# Designing a minibinder against an Actinomycetota YokE-like PH domain-containing protein

Target sequence: MPNAESGPGLTDTFGIGQAVSRLSNGSRNAGKGAFLVLTRTLFDDEVVEVVVQCRYRGADGAMALTNKRLLIVNAREWNPDVTPVALEPGLTVQGWQDERSAALVFERGGAELVVDKISDREVVQDLVGRVRARIEA

Starting binder sequence: QSFRRAAHSAAVRIAIKFFLRRKGYEVPDYLEDAGDMTDEQVEEKYRFFEERGLLEEFEEFLRSYEIR

In silico complex, binder last:
């Protein structure tokens, strides 16, 4: 049984390690910087439910659905982009996919956010379903 | 007027890339980065679809959303 004396790294801070484990090795490697940006951005009581590696604003990025919000970040050198998105009834999501990749467009009030080059298609499908359910709640 | 706004939307730019692949066309490098597509390039792709009788099919593809 695990105990309090388990070494550092056996505790999954924010649940991000488990969420990342669903991604391919390539996505995990490409997303490393963005996952670090996520860990620095999350609130103390925030839990990542799903994370997807992507491209966001021209750099390697990640999109995390948490118990509180949707958070889209990238690992742009020296100036990461961090975009929190409230899961409210004005938000819509559109997506397309093929055997190579997926892309999403989030829209609210005329403002659009694009994430693309998503290779973990089953994971992004899960994320979109959860986002839509949360918006309707 | 509304056609021009639709041609500029992020959804249209993304959908063009996926639709080209679905129909078996090669996607040029400049289309790999959807944010680089100019308004003129979007209009060129609409003309390309029209010339090949694909415009109605593309409009349906744009509305259908393949991720649920």
């Amino acid at each position: 049984m695990p105990n309090a004396e388990s070494g550092p790294g056996l505790t999954d801070t924010f649940g991000i390690g488990q969420a990342v484990s669903r991604l391919s090795n390539g996505s995990r490697n490409a997303g490393k910087g963005a996952f670090l940006v996520l860990t620095r951005t999350l609130f103390d009581d925030e839990v990542v439910e799903v994370v997807v590696q992507c491209r966001y604003r021209g750099a390697d990025g990640a999109m995390a659905l948490t118990n509180k919000r949707l958070l889209i970040v990238n690992a742009r050198e020296w100036n990461p982009d961090v975009t929190p998105v409230a899961l409210e009834p004005g938000l819509t999501v559109q997506g397309w996919q093929d055997e190579r990749s997926a892309a999403l467009v989030f829209e609210r009030g005329g403002a659009e956010l694009v994430v693309d080059k998503i290779s973990d298609r089953e994971v992004v499908q899960d994320l979109v379903g959860r986002v839509r359910a949360r918006i309707e709640a | 007027q509304s056609f021009r706004r639709a041609a500029h939307s992020a959804a249209v730019r993304i959908a063009i890339k996926f639709f080209l692949r679905r129909k078996g066309y090669e996607v040029p490098d400049y289309l790999e980065d959807a944010g680089d597509m100019t308004d003129e390039q979007v209009e060129e792709k609409y003309r390309f679809f029209e010339e090949r009788g694909l415009l109605e099919e593309f409009e349906e593809f744009l509305r259908s959303y393949e991720i649920r």

All structures and binding changes here are computed predictions, not measurements.

## The binder's tail

In the binder's C-terminal tail, Glu66 makes a backbone hydrogen bond with the target's Gly95. How does predicted affinity change with Glu66Asp?

It rises, and this becomes the working design. Asp66 forms a salt bridge with the target's Arg132, while binder Tyr65 gains a hydrogen bond to the target's Gln97 backbone. The shorter acid probably seats the tail better.

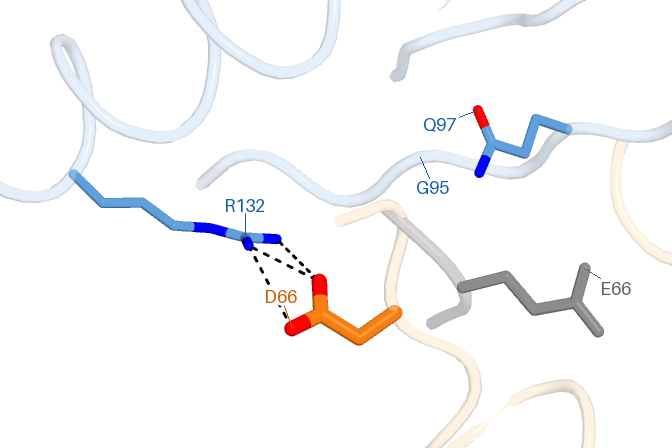
Glu66Asp near target Gly95, Gln97 and Arg132, with the old side chain gray, the new one orange and target residues blue. In every panel, a dashed line is a polar contact in that particular model; the text counts only contacts that most of the models share.

Next door, binder Ile67 pairs its backbone with the target's Gly95 and rests against Gln97, Leu104 and Val128. Would Ile67Arg be preferred over the working design?

No, the working design is predicted to bind far better. Arg67 only grazes the target's Arg132. A charged side chain likely suits this partly greasy pocket poorly.

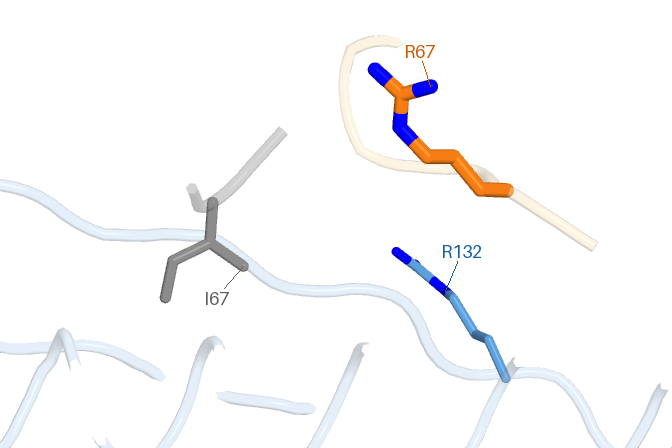
Ile67Arg near target Arg132, with the old binder laid onto the new pose.

## The helix over the target's Trp96

Phe18, in the binder's second helix, covers the target's Trp96, Gln97, Asp98 and Ser101 through Ala103. Is Phe18Val an upgrade?

No, it is a large predicted downgrade. No reliable pose emerges, so the new contacts are unknown. Valine is probably too small to replace the broad ring.

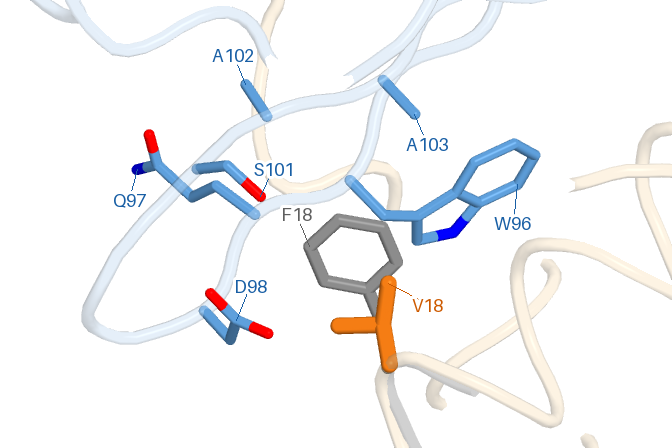
Phe18Val beside target Trp96, Gln97, Asp98 and Ser101 through Ala103.

Binder Ala11 and Ile14 join Phe18 against the target's Trp96, and binder Glu32 has a backbone hydrogen bond to the target's Arg55. What do Ala11Thr, Ile14Ala, Phe18Leu and Glu32Gln together do to predicted affinity?

It falls sharply, again without a trustworthy pose. Shrinking two hydrophobic side chains plausibly hollows out the interface, but no single replacement can be blamed.

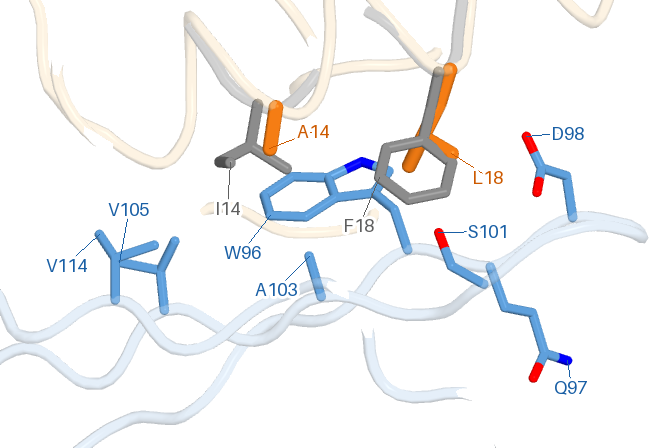
Phe18Leu and Ile14Ala near target Trp96, Ala103 and Val114, with the variant laid onto the earlier pose.

Binder Ile14 sits against the target's Trp96, Ala103 and Val114. Would Ile14Phe be favored?

No, the working design has better predicted binding. Phe14 keeps those partners and adds the target's Val105 and Asp116, while binder Ala10 stops packing against the target's Glu112. The ring may be bulky enough to nudge the helix aside.

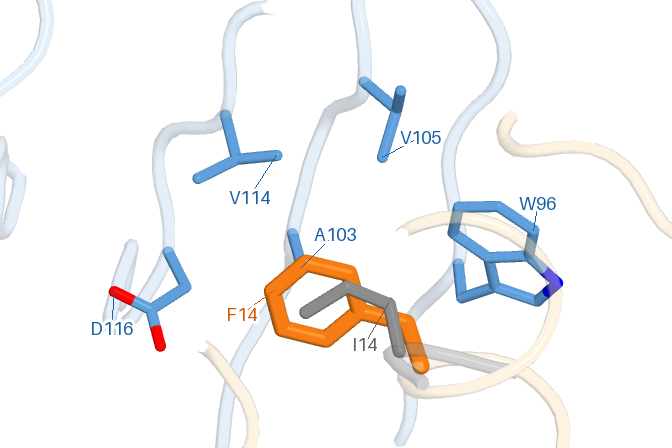
Ile14Phe among target Trp96, Ala103, Val105, Val114 and Asp116.

## Along the target's Gly95 to Gln97 strand

The binder's terminal Arg68 only brushes the target's Gln97 and Gln125. Is Arg68Leu an improvement?

No, it is a large predicted step down. Leu68 settles against the target's Gly95 through Gln97 and Gln125, but binder Tyr65 loses its hold on that strand and Asp66 loses its salt bridge. Burying the leucine seems to pull the tail out of place.

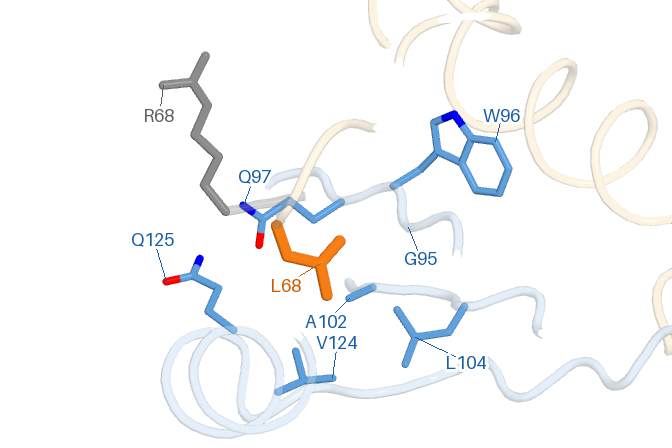
Arg68Leu near target Gly95, Trp96, Gln97 and Gln125.

Binder Tyr65 lies against the target's Gly95 and Trp96 and hydrogen bonds to the Gln97 backbone. How does Tyr65Pro affect predicted affinity?

It rises, and Pro65 joins the working design. Proline rests on the target's Gln94 and Trp96, and binder Arg21, Asp33 and Phe61 gain hydrogen bonds to the target's Ser101, Arg55 and Trp96, respectively. Its ring may stiffen the tail in a useful shape. Binder Asp66 loses its salt bridge, which therefore appears dispensable.

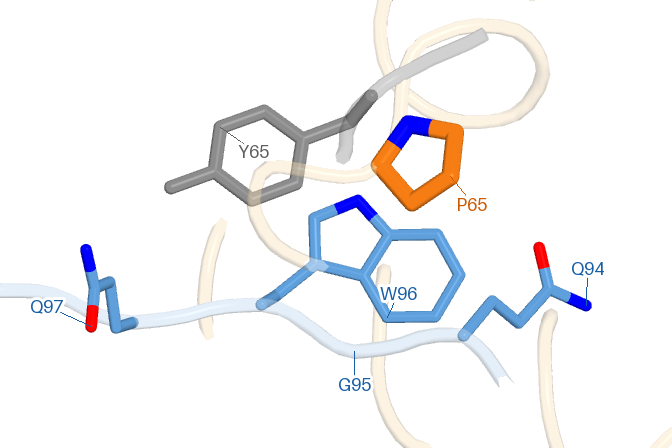
Tyr65Pro beside target Gln94 through Gln97.

Binder Ile67 still occupies the pocket by the target's Leu104 and Val128. Would Ile67Ser be preferred?

No, the working design is expected to bind much better. Ser67 makes no lasting contact, and the hydrogen bonds that arrived with Pro65 disappear. Serine is probably too small and polar to anchor the tail.

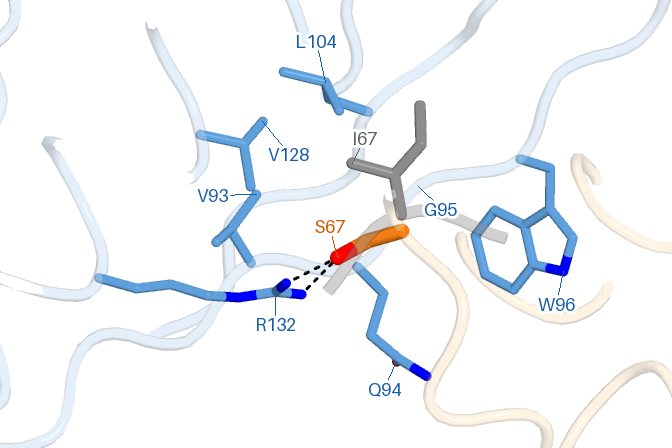
Ile67Ser near target Gly95, Trp96, Leu104 and Val128.

Across the strand, binder Phe18 spans the target's surface from Trp96 to Ala103. Is Phe18Met an upgrade?

No, it is a predicted downgrade, though milder than valine. Met18 keeps the target's Trp96, Gln97 and Ala102 but misses Asp98, Ser101 and Ala103. A flexible hydrophobic chain seems only a partial substitute for a flat ring.

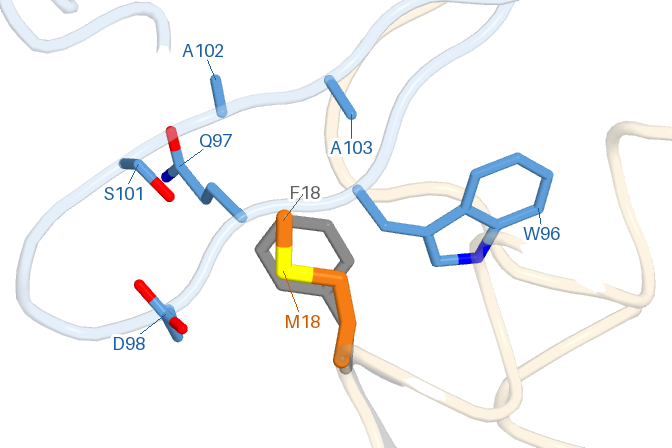
Phe18Met beside target Trp96, Gln97, Asp98 and Ser101 through Ala103.

## The rim of the interface

Gly35, in a binder loop, skims the target's Arg55 and Asp116. What happens to predicted affinity with Gly35Arg?

It holds about steady, so Gly35 stays. Arg35 leans on the target's Val114, and binder Arg68 gains a backbone hydrogen bond to the target's Arg132. These contacts may be too exposed to add much.

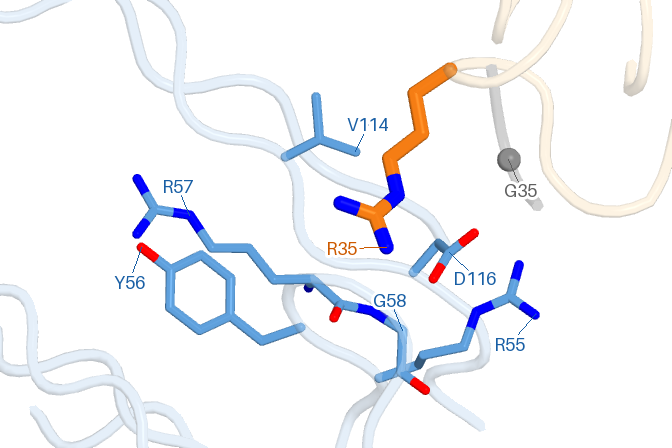
Gly35Arg near target Arg55, Val114 and Asp116.

Ser64, at the base of the binder's tail, has only glancing contact with the target's Trp96. Would Ser64Glu be favored?

No, neither design is predicted to bind appreciably better, and Ser64 remains. Glu64 is just as remote, suggesting that this position mostly faces solvent.

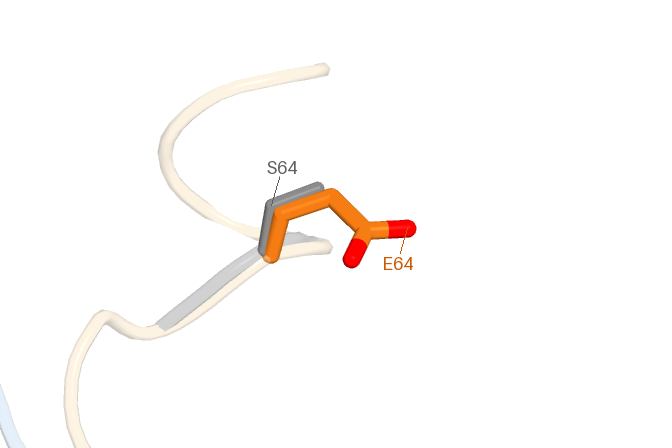
Ser64Glu, with no target residue close enough to be drawn.

## The tail pocket and its surroundings

Binder Ile67 holds both the backbone pairing with the target's Gly95 and the packing against Leu104 and Val128. Is Ile67Glu an upgrade?

No, it is a large predicted downgrade. Glu67 finds no stable partner. With arginine and serine also faring badly, the pocket appears to need hydrophobic bulk, which neither charge can replace.

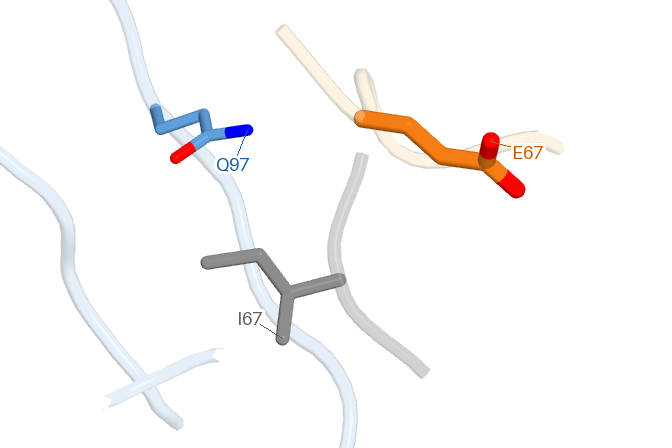
Ile67Glu near target Gln97, with the old binder laid onto the new pose.

Besides Ile67 in its pocket, the binder has Phe61 against the target's Trp96, Ser64 grazing that ring, and Ala34 grazing the target's Arg55. How does predicted affinity respond to Ala34Gly, Phe61Leu, Ser64Arg and Ile67Tyr together?

It rises, and all four enter the working design. Tyr67 keeps isoleucine's contacts, extends to the target's Trp96, Ala102, Val124 and Gln125, and hydrogen bonds to Gln97. Leu61 preserves phenylalanine's contacts, while Gly34 and Arg64 touch little or nothing. Elsewhere, binder Ala11 gains the target's Val105 and Glu112, and binder Arg22 bonds to the target's Gln97 backbone. A better-filled pocket is plausible, but tyrosine's share is not isolated.

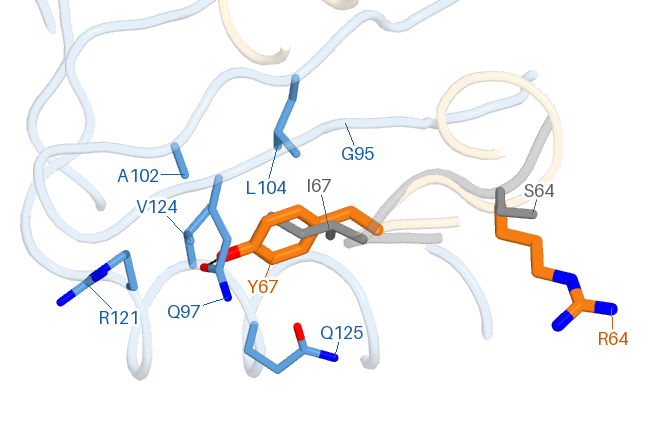
Ile67Tyr and Ser64Arg, with target Gln97, Leu104, Val124 and Gln125 among the residues drawn.

Binder Asp66 now lies along the target's Trp96 and Gln97, hydrogen bonding to the Gly95 and Gln97 backbones. Would Asp66Lys be preferred?

No, the working design is predicted to bind far better. Lys66 keeps the Gly95 pairing but loses the Trp96 contact and the bond to Gln97. A long, positive chain probably cannot mimic the compact acid, and may be repelled by the target's Arg132.

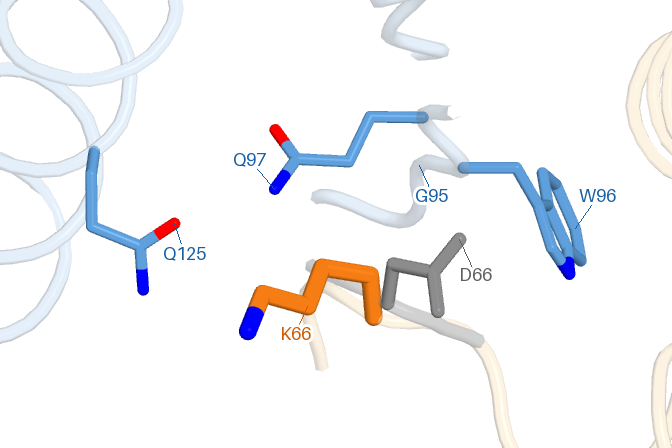
Asp66Lys near target Gly95, Trp96, Gln97 and Gln125.

On the binder, Tyr67 fills the pocket, Pro65 rests on the target's Gln94 and Trp96, Gly34 skims the target's Arg55, and helical Glu56 makes no steady contact. Is combining Gly34Pro, Glu56Asp, Pro65Tyr and Tyr67Leu an improvement?

No, it is a large predicted setback. Leu67 covers less of the pocket and loses the backbone pairing with the target's Gly95, while Tyr65 trades the target's Trp96 for Arg132. Pro34 and Asp56 remain peripheral. A disturbed tail is the likeliest cause, though the effects cannot be separated.

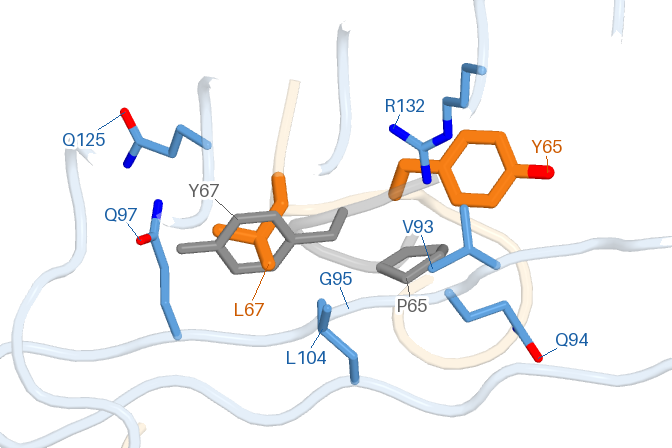
Tyr67Leu and Pro65Tyr near target Gln94, Gly95, Leu104 and Arg132.

Binder Ser9 and Asp33 brush the target's Glu112 and Arg55, respectively. Binder Asp66 follows the strand, and Arg68 has a backbone hydrogen bond to the target's Arg132. What do Ser9Val, Asp33Met, Asp66Glu and Arg68Thr do to predicted affinity?

It falls steeply. The new residues keep most of the old contacts, although Glu66 no longer packs against the target's Gln97 and binder Ala11 loses the target's Val105 and Glu112. The drop fits the earlier preference for aspartate at 66, but the contacts do not explain its size.

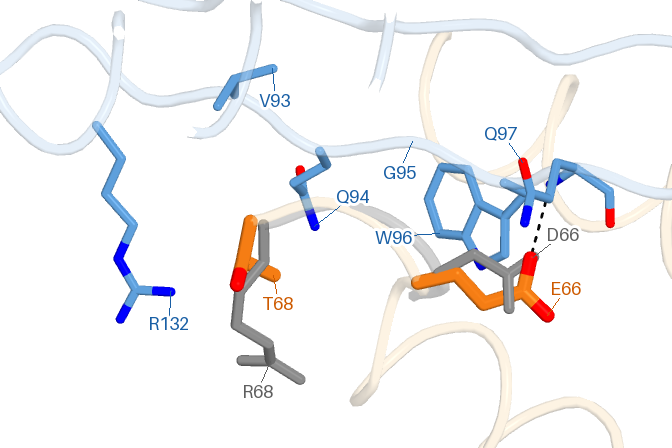
Asp66Glu and Arg68Thr near target Val93 through Gln97 and Arg132.

## What this target wants

The best design carries Ala34Gly, Phe61Leu, Ser64Arg, Tyr65Pro, Glu66Asp and Ile67Tyr. It has a confidently modelled interface and is predicted to bind far better than the start.

Best binder sequence: QSFRRAAHSAAVRIAIKFFLRRKGYEVPDYLEDGGDMTDEQVEEKYRFFEERGLLEEFEELLRRPDYR

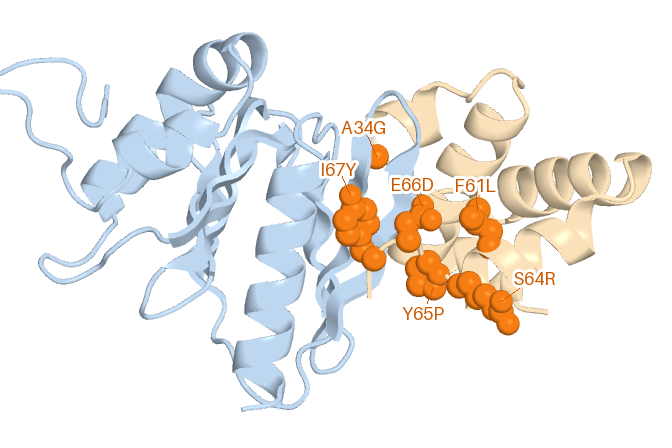
The whole complex, with the target pale blue, the binder pale orange and side chains that differ from the start as orange spheres.

The predictions favor a binder that surrounds the target's Trp96 with a helix and a tail. On the helix, they favor aromatic phenylalanine at 18 and medium-sized isoleucine at 14, with Arg21 nearby pairing with the target's Asp98. In the tail, they favor rigid proline at 65, short acidic aspartate at 66, and backbone pairing with the target's Gly95. Binder position 67 calls for hydrophobic bulk against the target's Leu104 and Val128, with tyrosine in the best design and isoleucine serving in earlier ones. Rim positions 35 and 64 appear tolerant.

The predictions disfavor charged or small polar residues at binder position 67, valine or methionine at 18, phenylalanine at 14, lysine at 66 and leucine at 68. Extra packing tends not to help when it displaces contacts already in place.